Biochemist: The target is KdsC, the 3-deoxy-D-manno-octulosonate 8-phosphate phosphatase of Negativicoccus succinicivorans, or possibly one domain of it.

Its sequence is: MADIKKLKLLVFDVDGTLTPATIEIGNDGELAKSFSVRDGLAMALAPYAGLKIALLTGRSSKITQHRGEELKVAFCRQGVQNKVAELSQIIAEEGWSWEEIGYMGDDLNDLGVLARVGFAAAPADAALEVQDCADWIASRNGGDGAAREWIEMVLKAQGRWDELVQFYKNQSSEESV

The starting design, a 66-residue minibinder, is: RAVSAALLDPDGRLRRYSPNMPRPEAAEFVRLVEEQQEGYYQAGLATDAQRQRVVSRYRARLAEVQ

The two are predicted to dock like this:
């Protein structure tokens, strides 16, 4: 069974996982993506607790590139036709194992990766086939806090969430980092 | 407790459920899922509704094994 305490990298699909399962398209291509600010905070905080974040998506989007840079994610891989192969490369380069990887996805093109990772997670509105292989299903929908909920769950299991909360409770006005 | 060797792949990892899994192995797999989800619930890592959602889907898959 999945061992949450071994997880070193959390990988997210973008459309339908970090956004609602919609895309805003106009005459000249993609217009916008709507990201959750709650997801964003958790993704930005996770590295401080030793938990790296990756985005892995079949689409290519300057919006996704900007979001990944803004959040300072460890990996942002776009235009990916074979998610298992791409993630295998990252795992090999970092000297990780599949047991150390968690993945959150929402649709059929995530099934290959979800079958391989140490922890398979899904937003509440994921496809039924994705839900059938999940180790944990969020109570929130994609783009509406599902990623935050999962990151928080992992950090709690690793004993690191309360430390982050306490850091902010004790933060003083002289802090400048 | 001990996990049947039939539930392990060659690398020693727990196999994912498959339609070819014999019923005794599928039933053992579902019991392991039930134990893990109960552990998440007791540790405050999943609500009861989240636990039941995962368990019910695996039980439905077990019911399809003949």

Where does it sit?

Structural biologist: On a surface formed by the target's N-terminus, its stretch from Leu114 to Ser139, and its helix bearing Glu149 and Met153. All structures and outcomes here are computed predictions, untested by experiment.

Biochemist: Each trial changes the best binder so far, the reference, and is compared with it. Does L14R/R16K weaken or strengthen the grip?

Structural biologist: Neither; the predicted grip is essentially unchanged, so the reference stays. Binder Lys16 keeps the arginine's salt bridge to target Asp135 and still hydrogen-bonds to the target backbone, suggesting that either positive side chain serves. Binder loop position 14 loses contact with target Met1 at no evident net cost.

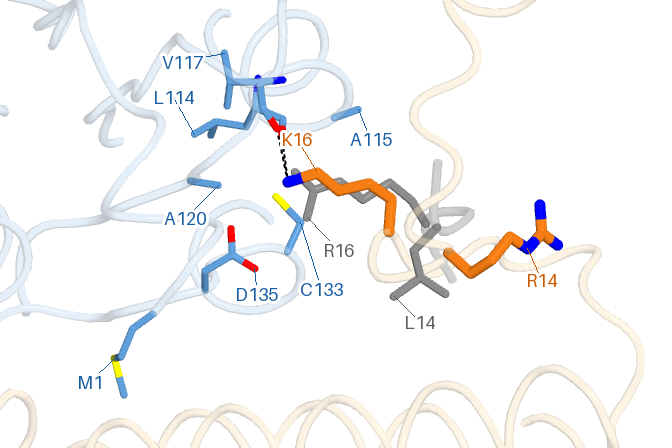
L14R/R16K, with old side chains gray, new ones orange, and target residues including Met1, Val117 and Asp135 blue. These views use one predicted model apiece and draw its polar contacts as dashes; the text follows the consensus of the predictions, so the two can differ.

Biochemist: Does Y40W/R53L do anything to binding?

Structural biologist: Yes, it strengthens predicted binding and becomes the reference. In binder helix 2, Tyr40 touches target Ile4 and Met153; the larger Trp40 also reaches Ala2, Phe119, Asp135 and Trp136. In helix 3, Leu53 keeps target Ile137 but gives up hydrogen bonds to Ala124 and Gln131. Tryptophan's fuller coverage of a largely hydrophobic patch is the likely benefit, though neither change is isolated.

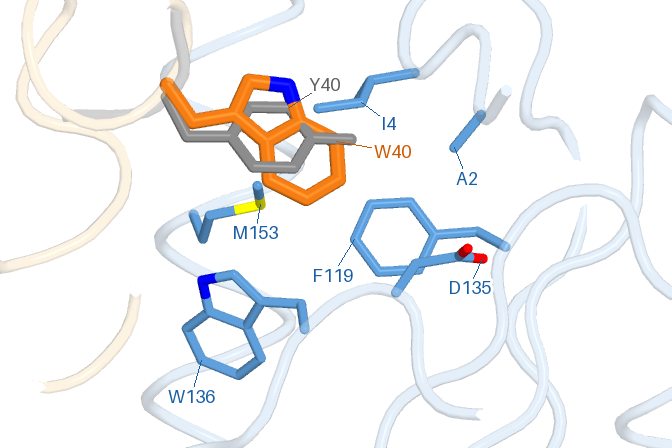
Y40W among target Ala2, Ile4, Phe119, Asp135, Trp136 and Met153.

Biochemist: L32F/R57L would impair recognition of the target. True or false?

Structural biologist: True, predicted recognition is greatly impaired, and the binder cannot be placed reliably. In the reference, Leu32 touches target Met1, while Arg57 hydrogen-bonds to target Gln131 and forms a salt bridge with Asp132. Leucine can make neither polar interaction, which may explain the drop.

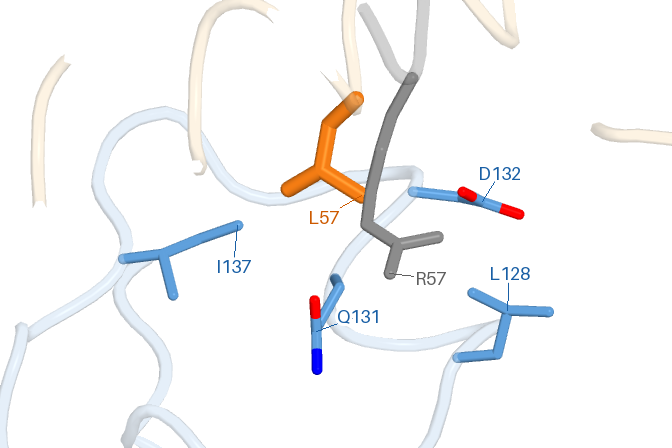
R57L laid onto the reference pose, near target Leu128, Gln131 and Asp132.

Biochemist: Assess whether L14G/Y17F damages binding.

Structural biologist: It doesn't; modelled binding improves, and both loop changes carry forward. Binder Gly14 loses leucine's contact with target Met1, and position 17 has no lasting target contact before or after. Binder Arg61 gains a hydrogen bond to the backbone of target Asp132, but the local contacts don't explain the improvement.

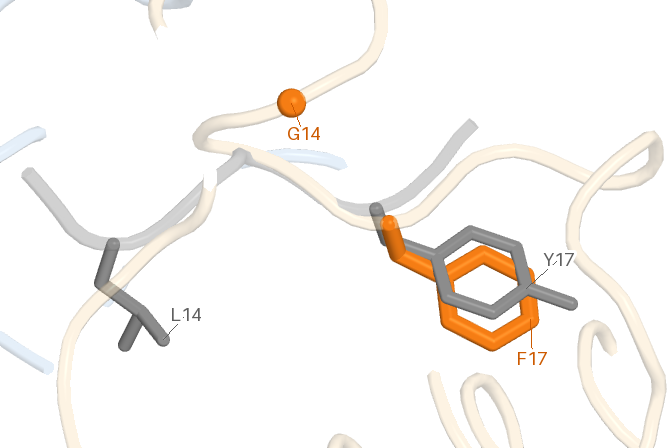
L14G/Y17F, with the old binder laid onto the new pose and no target residue close enough to draw.

Biochemist: What does Q37E/L45F do to affinity?

Structural biologist: It sharply reduces predicted affinity. Binder Gln37 hydrogen-bonds to the backbone of target Asp135, whereas Glu37 only grazes that residue, plausibly because it lacks the amide donor and brings a like charge. Binder Phe45 keeps leucine's contacts, but Trp40 loses target Met153, so the added bulk may also disturb packing.

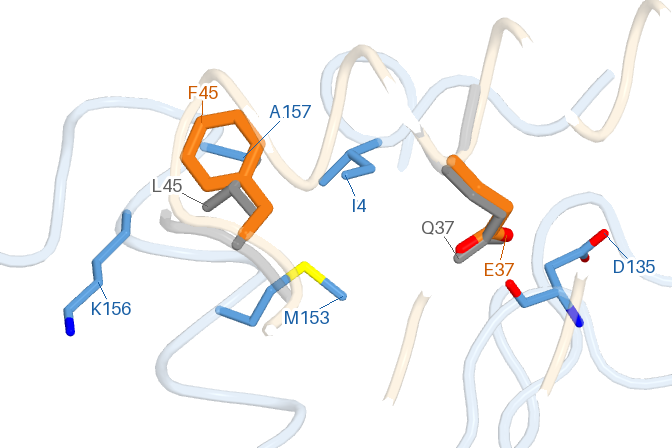
Q37E/L45F near target Asp135, Met153, Lys156 and Ala157.

Biochemist: Is the grip weaker or stronger with L53P/R57A?

Structural biologist: Much weaker, by prediction. Binder Ala57 still touches target Asp132 but loses the salt bridge, along with contacts to Leu128 and Gln131. Binder Pro53 stays against target Ile137, yet proline tends to disrupt helices. Either change could be responsible.

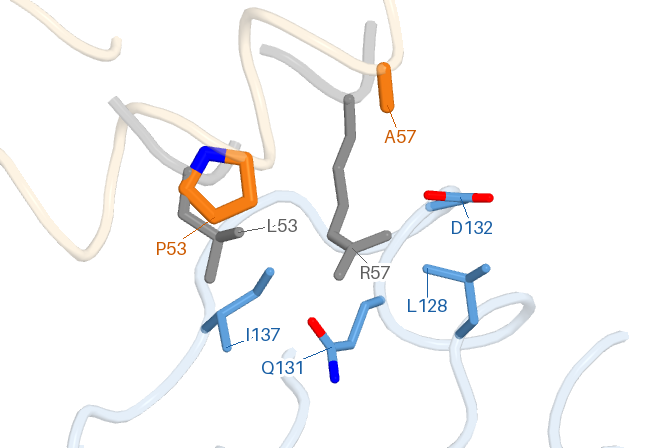
L53P/R57A near target Leu128, Gln131, Asp132 and Ile137.

Biochemist: Does F29V/L45K affect binding at all?

Structural biologist: Yes, predicted binding weakens greatly, and no dependable arrangement emerges. In the reference, Phe29 touches target Met1, and the loop residue Leu45 nestles against target Met153, Lys156 and Ala157. A positive charge probably suits that mostly nonpolar spot poorly, especially beside another lysine, though shrinking position 29 may contribute.

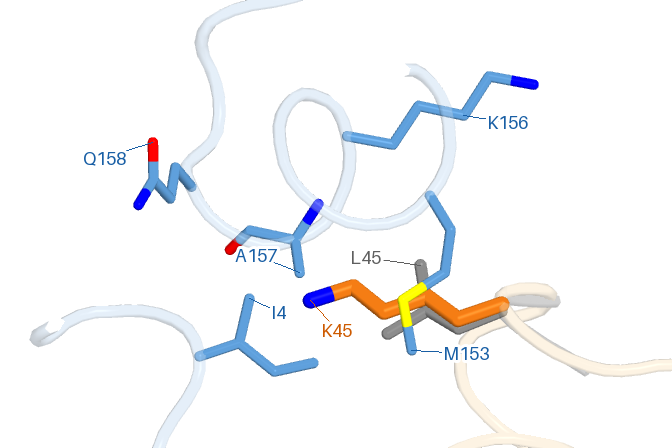
L45K laid onto the reference pose, near target Met153, Lys156 and Ala157.

Biochemist: True or false: L7D/Q37S would impair recognition.

Structural biologist: True, computed recognition is impaired. Binder position 7, in helix 1, makes no persistent target contact either way. Binder Ser37 loses glutamine's hydrogen bond to the backbone of target Asp135, presumably because serine is too short to reach it.

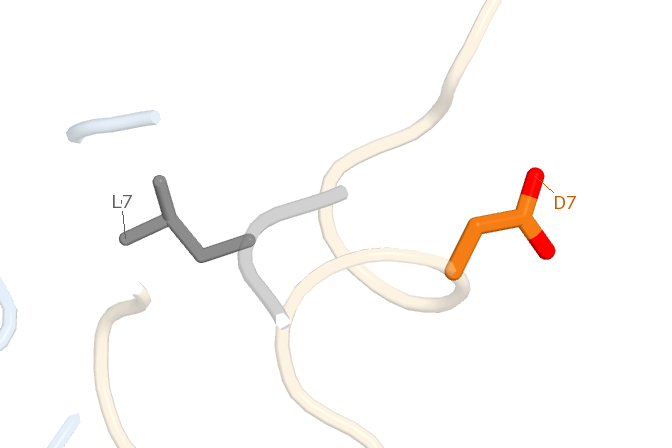
L7D, with the old binder laid onto the new pose and no target residue close enough to draw.

Biochemist: Does Y58W/R61P damage binding?

Structural biologist: It does; predicted binding suffers badly. Binder Tyr58 and Arg61 hydrogen-bond to the backbone of target Ala134 and Asp132, respectively. Trp58 merely brushes those residues, and Pro61 loses contact and may distort helix 3. The salt bridge from binder Arg16 to target Asp135 also disappears.

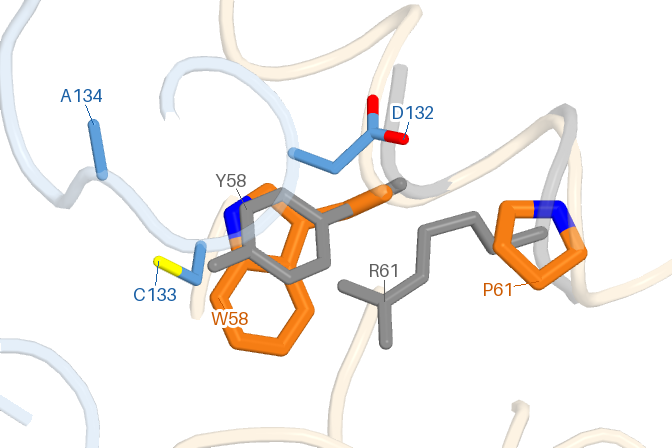
Y58W/R61P near target Asp132, Cys133 and Ala134.

Biochemist: What happens to affinity with F29Y/Q36R?

Structural biologist: Predicted affinity is about the same, so the reference stands. Binder Tyr29 loses contact with target Met1. Binder Arg36 keeps glutamine's contact with that methionine and its hydrogen bond to the backbone of target Ala2, adding some packing there. Either long hydrogen-bond donor seems acceptable.

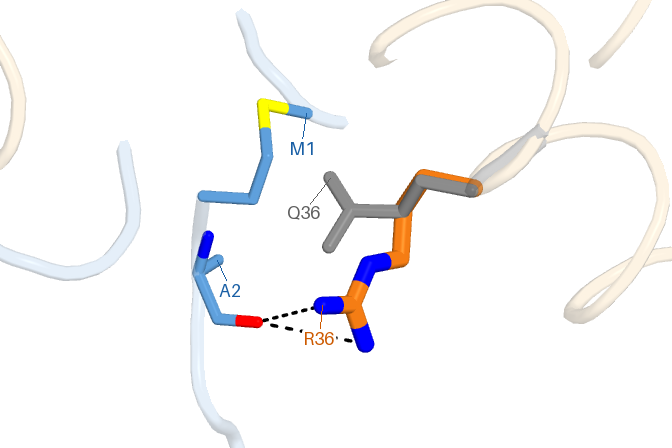
Q36R beside target Met1 and Ala2.

Biochemist: Does L7Y/V54F loosen or tighten the grip?

Structural biologist: It loosens the modelled grip greatly. Binder position 7 stays off the interface. Binder Val54 touches only target Ile137, while Phe54 reaches Ala134 through Ile137. However, binder Gln37 loses its hydrogen bond, Trp40 loses target Ala2, and Leu53 loses target Ile137. The ring may be wedging its neighbours away.

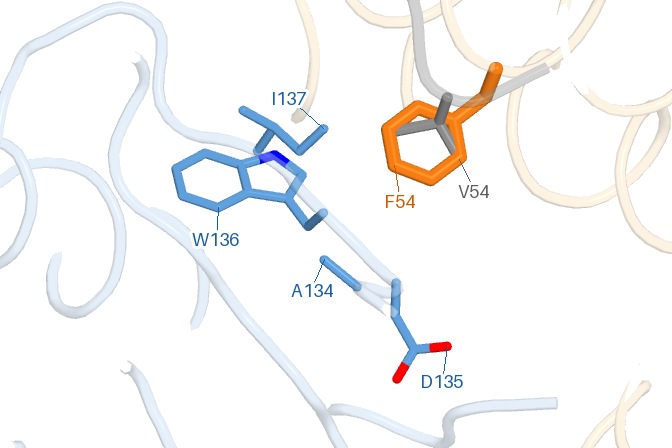
V54F against target Ala134, Asp135, Trp136 and Ile137.

Biochemist: Does Q36M/R61L have any effect on binding?

Structural biologist: Yes, it weakens predicted binding. Binder Met36 still rests on target Met1, and Leu61 on target Asp132, but the hydrogen bonds to the target backbone at Ala2 and Asp132 are gone. Packing alone seems a poor substitute at one or both positions.

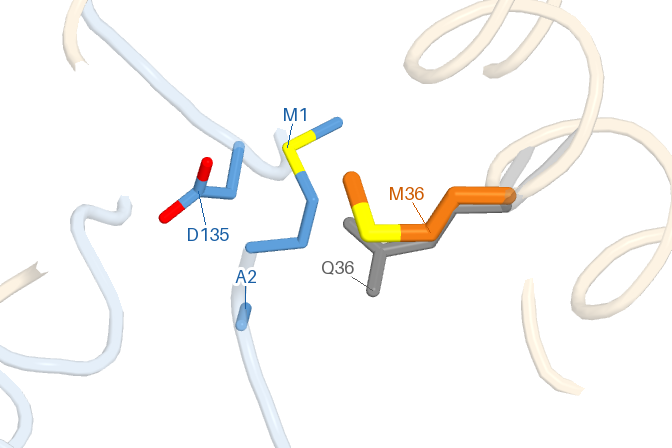
Q36M near target Met1, Ala2 and Asp135.

Biochemist: R15L/R57Y would impair recognition. True or false?

Structural biologist: True, severely so in the prediction, which leaves the binder's placement uncertain. In the reference, Arg15 only skims target Glu99, whereas Arg57 pairs with target Asp132. Tyrosine cannot supply that charge, making it the likelier cause.

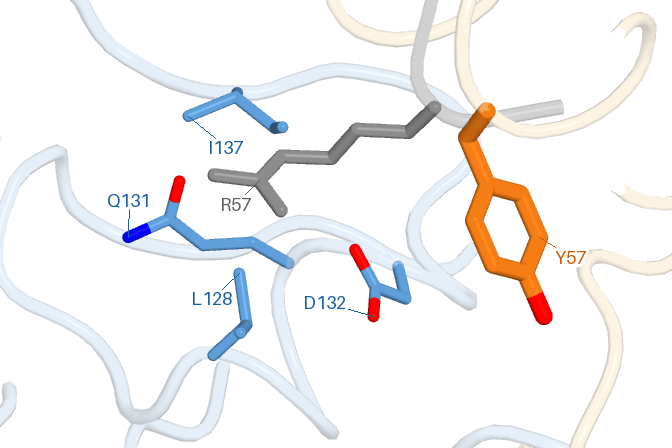
R57Y near target Leu128, Gln131 and Asp132.

Biochemist: Assess whether M21W/R61Q damages binding.

Structural biologist: It doesn't; predicted binding improves, and this becomes the reference. Binder Gln61 keeps arginine's packing and backbone hydrogen bond at target Asp132, so charge appears unnecessary there. Binder loop position 21 has no stable target contact in either form. Binder Tyr58 gains packing against target Cys133, but the contacts offer no clear explanation.

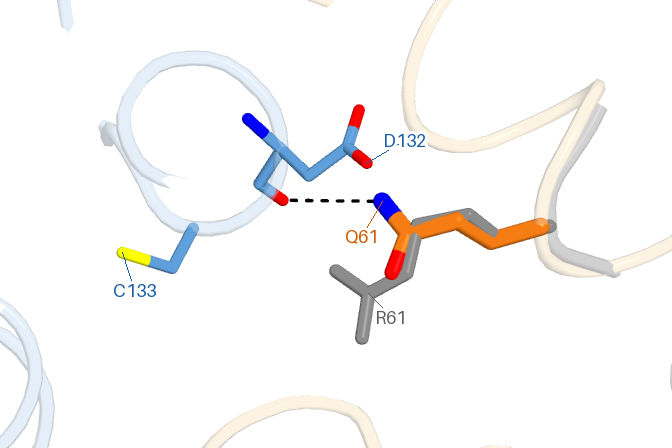
R61Q beside target Asp132 and Cys133.

Biochemist: What does R13S/W40I do to affinity?

Structural biologist: It greatly reduces expected affinity. Binder Ser13 loses only a glancing contact with target Arg116. Binder Ile40 retains just target Ile4 from tryptophan's broad patch, and binder Phe29, Leu32 and Val33 all lose target Met1. This suggests that the large ring helps seat helix 2.

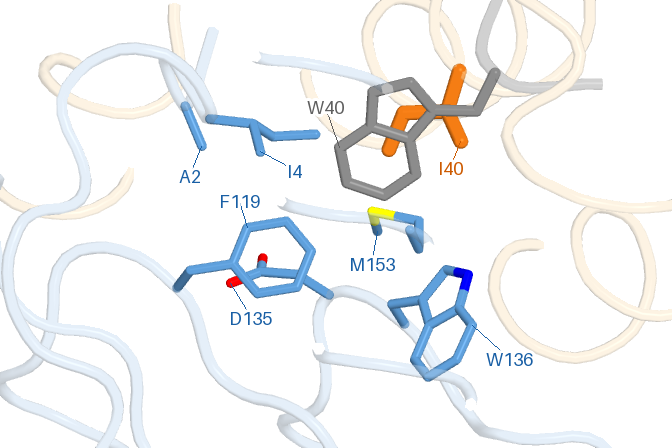
W40I among target Ile4, Phe119, Trp136 and Met153.

Biochemist: Does A46L/R57E weaken or strengthen the grip?

Structural biologist: It weakens the predicted grip drastically, leaving no trustworthy bound structure. In the reference, Ala46 hardly meets target Trp136. Binder Glu57 would replace the salt bridge to target Asp132 with two facing negative charges, a likely source of repulsion.

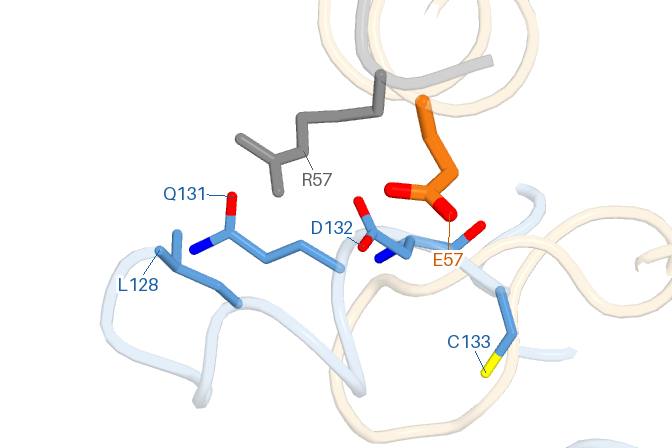
R57E laid onto the reference pose, near target Leu128, Gln131 and Asp132.

Biochemist: Does R13L/R16A do anything to binding?

Structural biologist: Yes, computed binding is far weaker, with no well-defined position for the binder. Its Arg13 is peripheral, but its Arg16 pairs with target Asp135 and hydrogen-bonds to the target backbone at Leu114, Val117 and Cys133. Alanine can do none of that, so the loop probably loses its anchor.

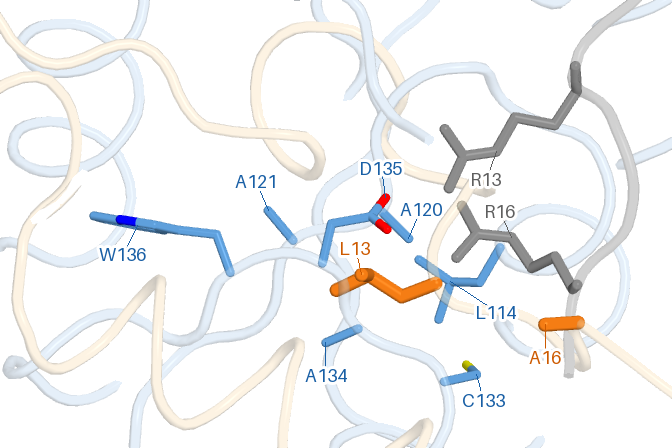
R13L/R16A laid onto the reference pose, near target Leu114, Cys133 and Asp135.

Biochemist: True or false: D11E/Q50R would impair recognition.

Structural biologist: True, predicted recognition falls steeply, and the docking is unreliable. In the reference, Asp11 just brushes target Trp98 and Glu99, while Gln50 hydrogen-bonds to target Glu149 and the backbone of Ile137. Arginine could complement the glutamate's charge but may be too long to preserve both bonds; the paired change leaves that uncertain.

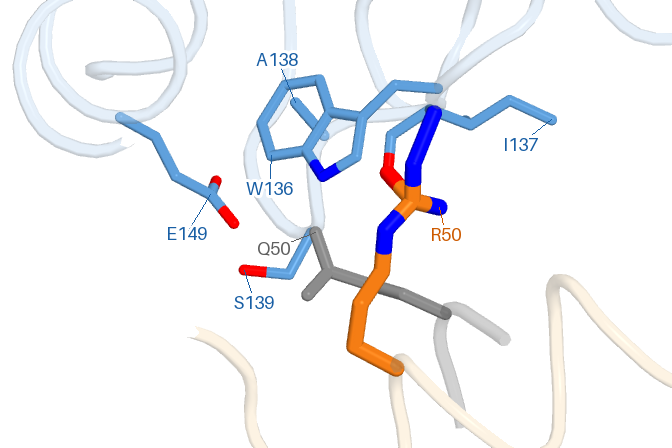
Q50R near target Ile137, Ser139 and Glu149.

Biochemist: Which design is best overall?

Structural biologist: The one carrying L14G/Y17F/M21W/Y40W/R53L/R61Q, predicted to bind far better than the start, with a confidently modelled interface.

Its sequence is: RAVSAALLDPDGRGRRFSPNWPRPEAAEFVRLVEEQQEGWYQAGLATDAQRQLVVSRYRAQLAEVQ

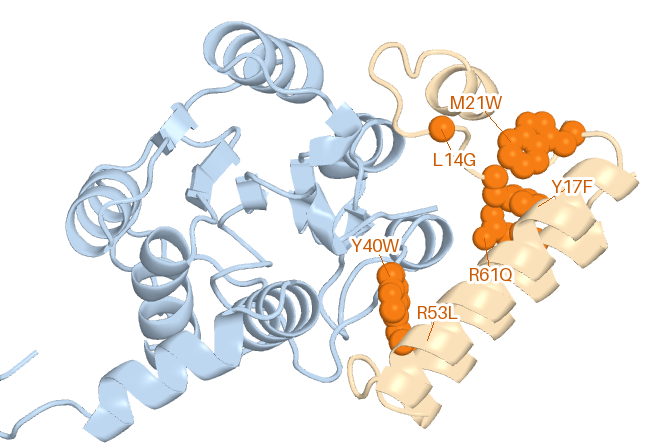
The final complex, with the target pale blue, the binder pale orange, and side chains that differ from the start as orange spheres.

Biochemist: What does this target want from a binder?

Structural biologist: The changes come in pairs, so individual roles are inferred. The predictions favor hydrophobic packing supported by positive charges. That means tryptophan at binder position 40 against target Ile4, Phe119, Trp136 and Met153, leucine at binder position 45, and modest aliphatic side chains at 53 and 54 over target Ile137. The charges are binder Arg57, facing target Asp132, and arginine or lysine at binder position 16, facing target Asp135.

They also favor binder side chains that hydrogen-bond to the target's backbone: glutamine at 37 and 50, tyrosine at 58, and glutamine or arginine at 36 and 61. They disfavor removing either positive anchor, replacing those hydrogen bonds with packing alone, shrinking position 40, charging 37 or 45, adding bulk at 50 or 54, and putting proline in helix 3.